The target is a DUF6894 family protein from Sphingomonas: MRRYFFHVYNGTGLTKDREGQELTDLAAARKVALAGIRSLLGEELESGLVDLNGRLDICDREGTVLLSVPFREAIELRIPDGDEP

The starting antibody Fv, numbered sequentially along each chain: VH: DVQLQESGPSLVKPSQTLSLTCSVTGDSVADNLNSWIRKFPGNRLEYMGFVLDPDYIGYNPSLKSRISITRDTSKNQYYLDLNSVTTEDTATYYCANMYFAYWGQGTLVTVSA VL: DIVLTQSPATLSVTPGNSVSLSCRASQSVSDFLHWYQQKSHESPRLLIKYATELQSGIPSRFSGSGSGTDFTLSINSVETEDFGMYFCQQSYDGRPTFGGGTKLEIK

In silico complex, binder last:
């Protein structure tokens, strides 16, 4: 068990996680990060905008970044035929 | 201090499997995006792939049919296997983690008959 | 794959002068663009992360700018220890790629 901190960087700034969460390892922390990103994007969708330019940094207690998760990695976009990636 | 050290053969024959080990001290492989990168003659860098855990592994599509990256948390090591090598796989191989803030010293692997 | 094109391929400069190195992406990578330095017989060294964030321990004469497709690494008042290779790298879509590099050499 280790405490991980989930800091969000979006186009306007940084939102720090002051509480953190105790999790078994970094893989578990990544799952929490993906869920958190999906929740944030879901809220933005209510306003009609999904901005994928952000990231979530998983940090230790000392602020060292253990893993950075781009918002784009949390979702799969399916766009009608004729659009190219 | 986090340290990464590559080990393995420096010479491999064509069609064989290139196998390398990254030994990590000062941090746990369970808490890192354990990556392999190689540098070809002529200074071109190629990201090869990573392992976070057995269910979260990513490979460069150009290598996907030949590459395997695995880890052993009890030994605090992770591994590269590259199958069916050719002389075009001659490169310096690096292990790296923490957004490539920490790199091993690199190991030159020559693929030659 | 996202292609990163670095220019120039070689840049000759007299120490004390300032330079800018270019990296252009084939599609937007937002600010997921990082810069590395590699000197002969050394491992790559992270200089700038996320286009503009200076890595701890890197001299302040290094700076990064840009977003989307056009990125610049600037070195103010080049010092002799700055000569070597410089690479950009993107991490936008989970398939990192590197630019072809710019060699910074003494004029």
């Amino acid at each position: 068990m280790r405490r991980y901190f989930f800091h969000v960087y979006n186009g306007t700034g940084l939102t720090k996680d002051r509480e953190g969460q105790e999790l078994t390892d970094l893989a578990a922390a990544r799952k929490v990060a993906l869920a958190g990103i999906r929740s944030l994007l879901g809220e933005e969708l209510e306003s009609g905008l999904v901005d994928l330019n952000g990231r979530l940094d998983i940090c230790d207690r000392e602020g060292t970044v253990l893993l950075s998760v781009p918002f784009r990695e949390a979702i799969e976009l399916r766009i009608p035929d004729g659009d190219e990636p | 201090d986090v340290q990464l050290q590559e080990s393995g053969p420096s010479l491999v024959k064509p069609s064989q499997t290139l196998s390398l080990t990254c030994s990590v001290t000062g941090d746990s492989v369970a808490d890192n995006l354990n990556s392999w990168i190689r540098k070809f003659p002529g200074n071109r860098l190629e990201y090869m792939g990573f392992v976070l855990d057995p269910d979260y592994i990513g490979y460069n599509p150009s290598l996907k049919s030949r590459i395997s990256i695995t880890r052993d948390t009890s030994k605090n090591q992770y591994y590269l296997d590259l199958n069916s090598v050719t002389t075009e796989d001659t490169a310096t191989y690096y292990c790296a983690n923490m957004y490539f803030a920490y790199w091993g010293q690199g190991t030159l692997v020559t693929v030659s008959a | 794959d996202i292609v990163l094109t670095q220019s120039p391929a070689t840049l000759s400069v007299t120490p004390g002068n300032s330079v800018s190195l270019s990296c252009r992406a084939s599609q937007s990578v937002s600010d997921f663009l990082h810069w590395y330095q590699q000197k002969s017989h050394e491992s790559p060294r992270l200089l700038i992360k996320y286009a503009t964030e200076l890595q701890s321990g890197i001299p302040s004469r290094f700076s990064g700018s840009g977003s989307g497709t056009d990125f610049t690494l600037s070195i103010n008042s080049v010092e002799t220890e700055d000569f070597g290779m410089y690479f950009c790298q993107q991490s936008y879509d989970g398939r990192p790629t590197f630019g072809g590099g710019t060699k910074l050499e003494i004029k």

All structures and effects on binding are computed estimates, untested by experiment.

## Candidate 1

How does heavy M98→Y + heavy Y99→L + light K49→R change binding?

It boosts predicted binding, and this becomes the template. Heavy Y99 lay along the target's L66–S68 strand, hydrogen-bonding to its backbone. L99 lets go, but the new Y98 covers V65–S68 and hydrogen-bonds to S68, where methionine made no lasting contact. Light R49 only grazes the target's V65. The relocated tyrosine plausibly helps by covering more strand.

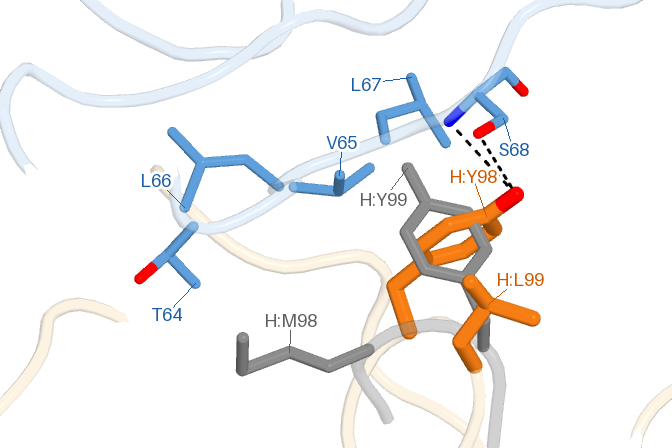
Heavy M98→Y + Y99→L beside target V65–S68, with old side chains gray, new ones orange and target residues blue. The close-ups each come from a single predicted structure, whose polar contacts are dashed; the text follows the consensus of the predictions, so the two can differ.

## Candidate 2

Would binding be better or worse after heavy A30→V + L33→G + L52→K?

Far worse, by prediction, with no reliable placement. Heavy A30 made a backbone hydrogen bond with the target's L26, heavy L33 touched target L67, and heavy L52 rested against target L26 and A27. Glycine removes a nonpolar side chain, and lysine may be repelled by the target's nearby R30.

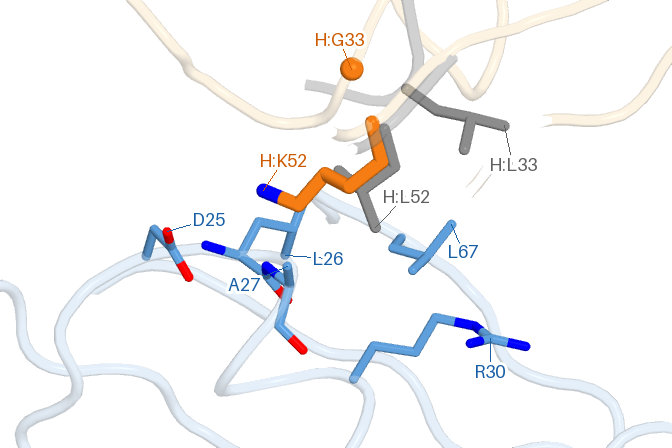
Heavy L52→K + L33→G, overlaid on the template's pose, near target L26, A27, R30 and L67.

## Candidate 3

Does heavy Y56→G + light R49→D favour binding or disfavour it?

The prediction strongly disfavours it, and the complex becomes uncertain. Glycine removes the ring that lay against the target's R30, while aspartate reverses a charge beside target V65. Either could be responsible.

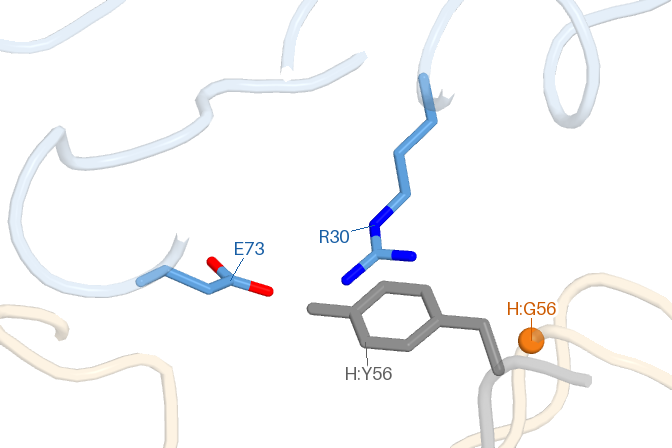
Heavy Y56→G near target R30 and E73.

## Candidate 4

Is heavy D27→Q + heavy Y98→F + light R49→V + light Y92→D worth making?

Probably not; binding is predicted to fall, and no trustworthy pose emerges. Glutamine cannot keep heavy D27's salt bridge to the target's R2, phenylalanine lacks heavy Y98's hydroxyl, and light Y92's ring is lost from target R72. These losses may add up.

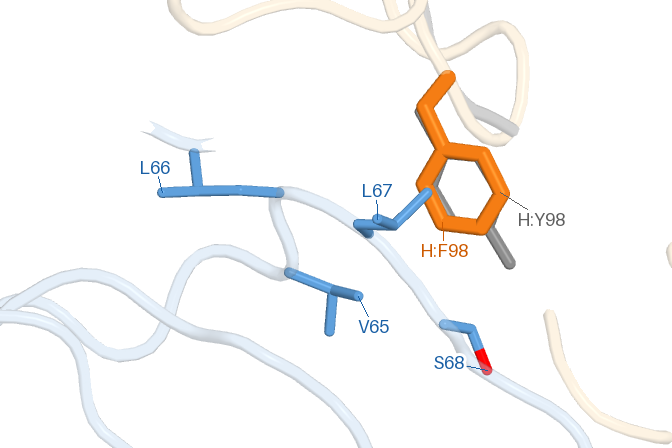
Heavy Y98→F beside target V65–S68.

## Candidate 5

Does heavy D31→R + heavy Y98→M + light Y92→W at least match the template?

No, it falls far short in the prediction, without a dependable pose. Heavy D31 paired with the target's R2 and hydrogen-bonded to its Y4, so arginine probably brings repulsion. The strand also loses its tyrosine, and target R72 faces a bulkier ring.

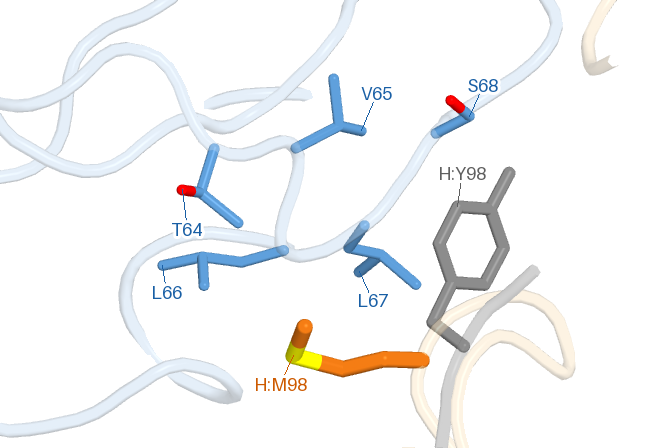
Heavy Y98→M beside target V65–S68.

## Candidate 6

What does heavy Y56→N + heavy Y98→F + light F32→W do to binding?

It sharply erodes predicted binding and leaves the placement unresolved. Light F32 sat against the target's R55 and P70, where tryptophan may be too large. The heavy tyrosines touching target R30 and the strand also change, so the cause stays open.

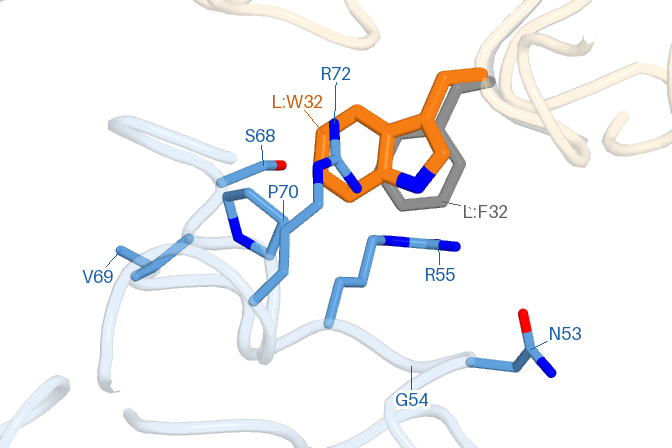
Light F32→W near target R55 and P70.

## Candidate 7

Better or worse after heavy D31→Y + heavy D53→V + light F32→S + light D93→R?

Much worse, the model suggests, with no settled pose. Tyrosine forfeits the charge pairing with the target's R2, and serine is probably too small to cover its R55 and P70. Heavy D53's contact with target A27 is altered too, as is the charge beside target R72.

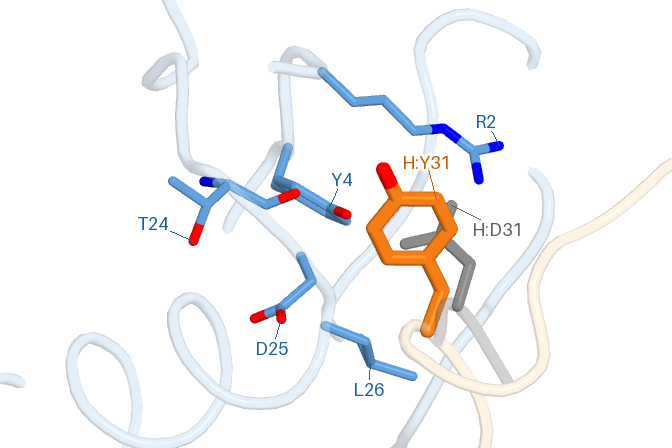
Heavy D31→Y, overlaid on the template's pose, near target R2 and Y4.

## Candidate 8

Does heavy D31→N + Y98→F favour binding?

Predicted binding stays about level, so the template stands. Heavy N31 loses the salt bridge but still touches the target's R2 and hydrogen-bonds to its Y4, suggesting that size and polarity matter more here than charge. Heavy F98 loses steady contact with the strand, so opposing effects could be cancelling.

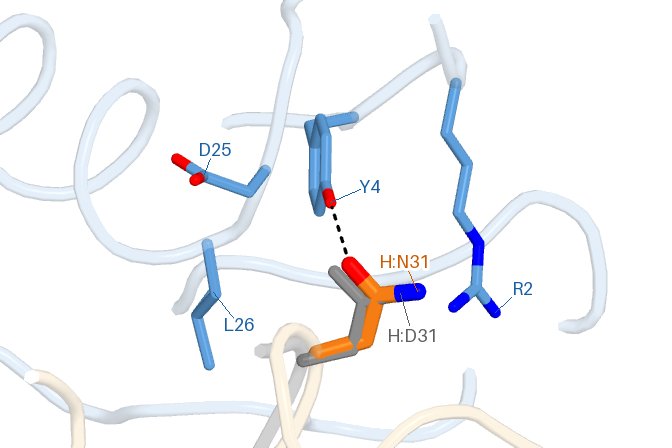
Heavy D31→N near target R2 and Y4.

## Candidate 9

Is there anything to gain from heavy D31→E + N32→H + L52→Y + Y98→V?

Probably not; a steep fall is predicted, with no credible pose. Glutamate keeps the charge but may overreach the target's R2 and Y4. Tyrosine may crowd its L26 and A27, and valine offers the strand no side-chain hydrogen bond. Heavy N32 had only brushed target L26.

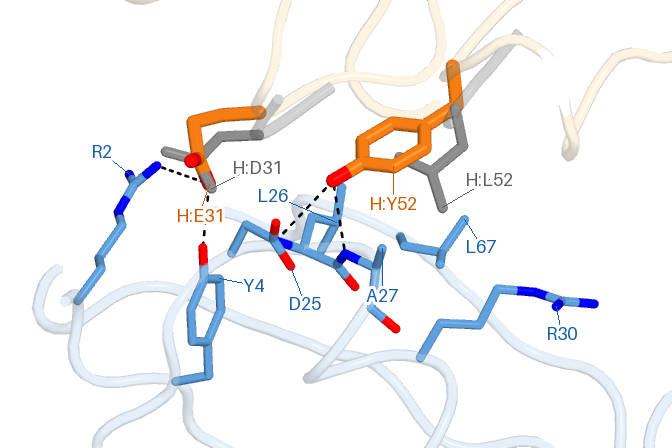
Heavy D31→E + L52→Y near target R2, Y4, L26 and A27.

## Candidate 10

Can heavy Y56→T + light Y50→R + light Y92→S hold the template's level?

No, it is predicted to fall well below, and its position is uncertain. Each tyrosine lay against a target arginine: R30, R55 and R72, respectively. Aromatic rings suit arginine's flat, charged end. Light R50 would instead set like charges together and could disrupt the hydrogen bond to target S68.

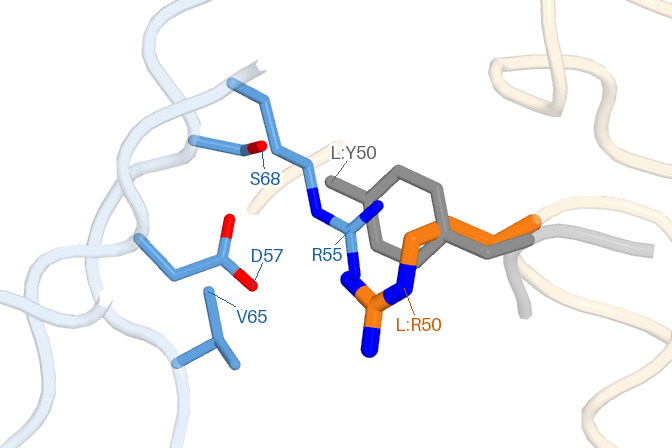
Light Y50→R near target R55, D57 and S68.

## Candidate 11

How does binding respond to heavy D53→W + Y56→R?

It drops heavily in the model, which finds no convincing pose. Tryptophan may not fit where heavy D53 met the target's A27, and arginine would face the positive charge of target R30.

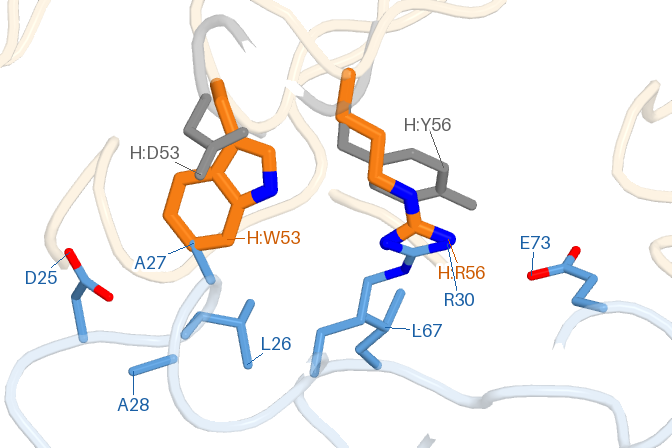
Heavy Y56→R + D53→W, overlaid on the template's pose, near target A27 and R30.

## Candidate 12

Would the antibody bind more tightly or more weakly after heavy D31→N + N32→H?

More tightly, by prediction, and this is the new template. Heavy N31 again keeps its contacts with the target's R2 and Y4 without the salt bridge. Heavy H32 brushes target L66 as well as L26, perhaps filling space between them. Unlike candidate 8, this design also retains heavy Y98.

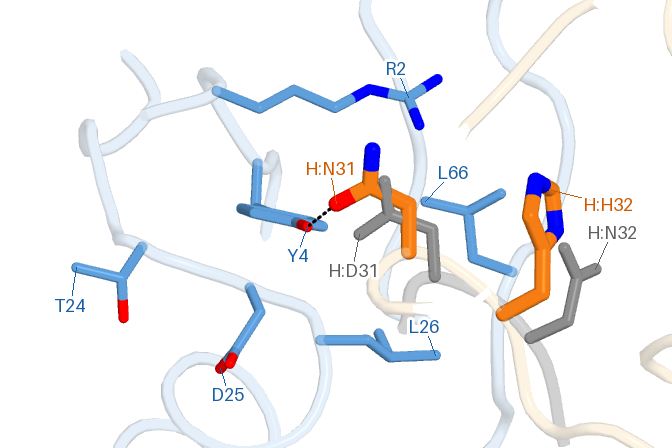
Heavy D31→N + N32→H near target R2, Y4, L26 and L66.

## Candidate 13

Does the model favour heavy A30→T + heavy D55→E + heavy Y56→N + light D93→R?

It does, and the edits join the template. Heavy T30 keeps the backbone bond to target L26, and heavy position 55 stays out of contact. Heavy N56 only skims target R30, losing tyrosine's hydrogen bond, and heavy Y98 loses its bond to the target's S68 backbone. Light R93 puts a like charge near target R72. These contacts do not explain the gain.

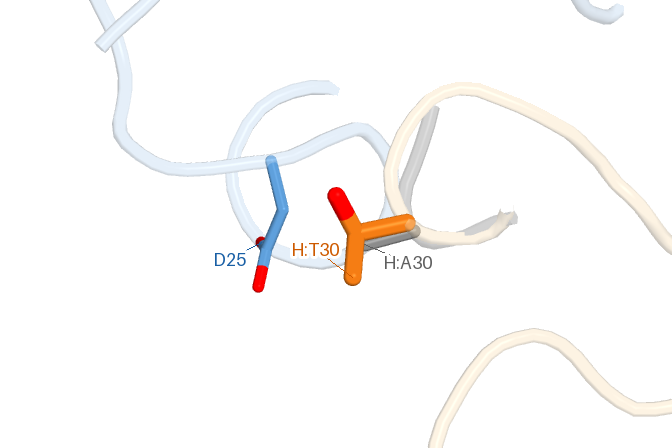
Heavy A30→T near target D25.

## Candidate 14

Is heavy L33→Q + light F32→H worthwhile?

Probably not; weaker binding is expected. Heavy Q33 sits more firmly against target L67 than leucine did, and heavy Y98 regains its backbone bond to target S68 but leaves V65. Light H32 still meets target R55 and P70, though its smaller, more polar ring may suit them less.

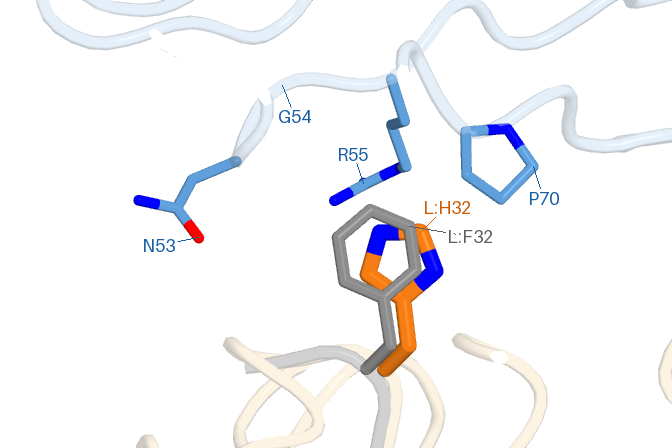
Light F32→H near target R55 and P70.

## Candidate 15

Does heavy T30→V + L33→I keep up with the template?

No, its predicted binding falls short. Heavy V30 keeps the backbone bond and adds contact with target D25, heavy I33 settles against target L67, and light R93 against target R72. However, heavy L52 loses target R30. Trading a hydroxyl for a methyl beside the acidic D25 may also cost something.

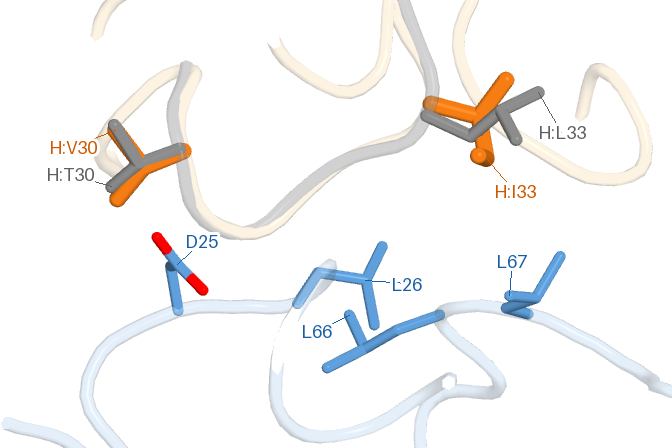
Heavy T30→V + L33→I near target D25, L26 and L67.

## Candidate 16

What happens to binding with heavy L33→Q + heavy A101→T + light D31→N?

It is predicted to stay much the same, so the template stands. Heavy Q33 again meets target L67, and heavy position 101 remains out of contact. Light N31 gives up a faint touch on target Y9, and light Y50 loses its hydrogen bond to target D57. Glutamine seems tolerated, which hints that light H32 was candidate 14's problem.

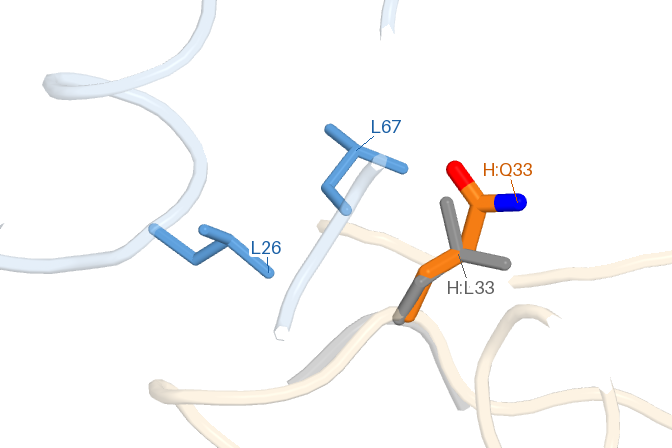
Heavy L33→Q near target L26 and L67.

## The resulting design

Candidate 13 is the best overall, carrying forward the edits of candidates 1 and 12. It is predicted to bind far better than the starting design, with moderate confidence in its interface.

Its sequence: VH: DVQLQESGPSLVKPSQTLSLTCSVTGDSVTNHLNSWIRKFPGNRLEYMGFVLDPENIGYNPSLKSRISITRDTSKNQYYLDLNSVTTEDTATYYCANYLFAYWGQGTLVTVSA VL: DIVLTQSPATLSVTPGNSVSLSCRASQSVSDFLHWYQQKSHESPRLLIRYATELQSGIPSRFSGSGSGTDFTLSINSVETEDFGMYFCQQSYRGRPTFGGGTKLEIK

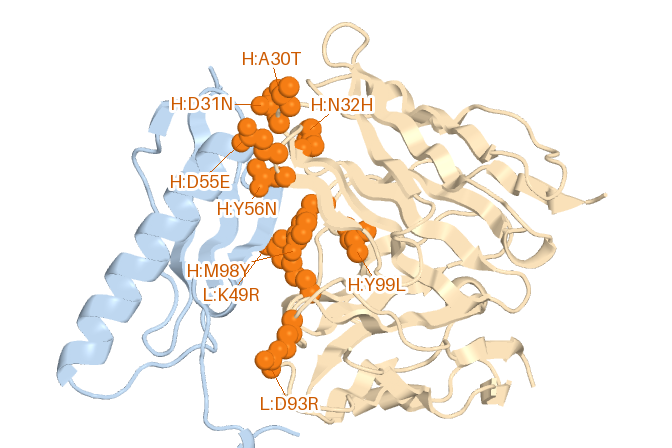
The final complex, with target pale blue, binder pale orange and side chains that differ from the start as orange spheres.

## What this target wants

Since edits came in groups, individual preferences are inferences. The predictions favour a tyrosine at heavy 98 along the target's V65–S68 strand, with heavy F100 beside V65. They favour the aromatic light F32, Y50 and Y92 against target P70, R55 and R72, with light E53 pairing with R55 and Y50 hydrogen-bonding to R55, D57 and S68.

Around target R2 and Y4, they favour acidic heavy D27 and a short polar side chain at heavy 31, with histidine next door at 32. Heavy T30 holds the backbone of target L26, while nonpolar L52 and compact D53 cover that helix. Heavy 56 can do without its ring.

The predictions discourage positive charges at heavy 31, 52 and 56 or light 50, all near target arginines, although light R93 is tolerated. They also discourage bulky rings at heavy 31, 52 and 53, and replacing light F32 or Y92.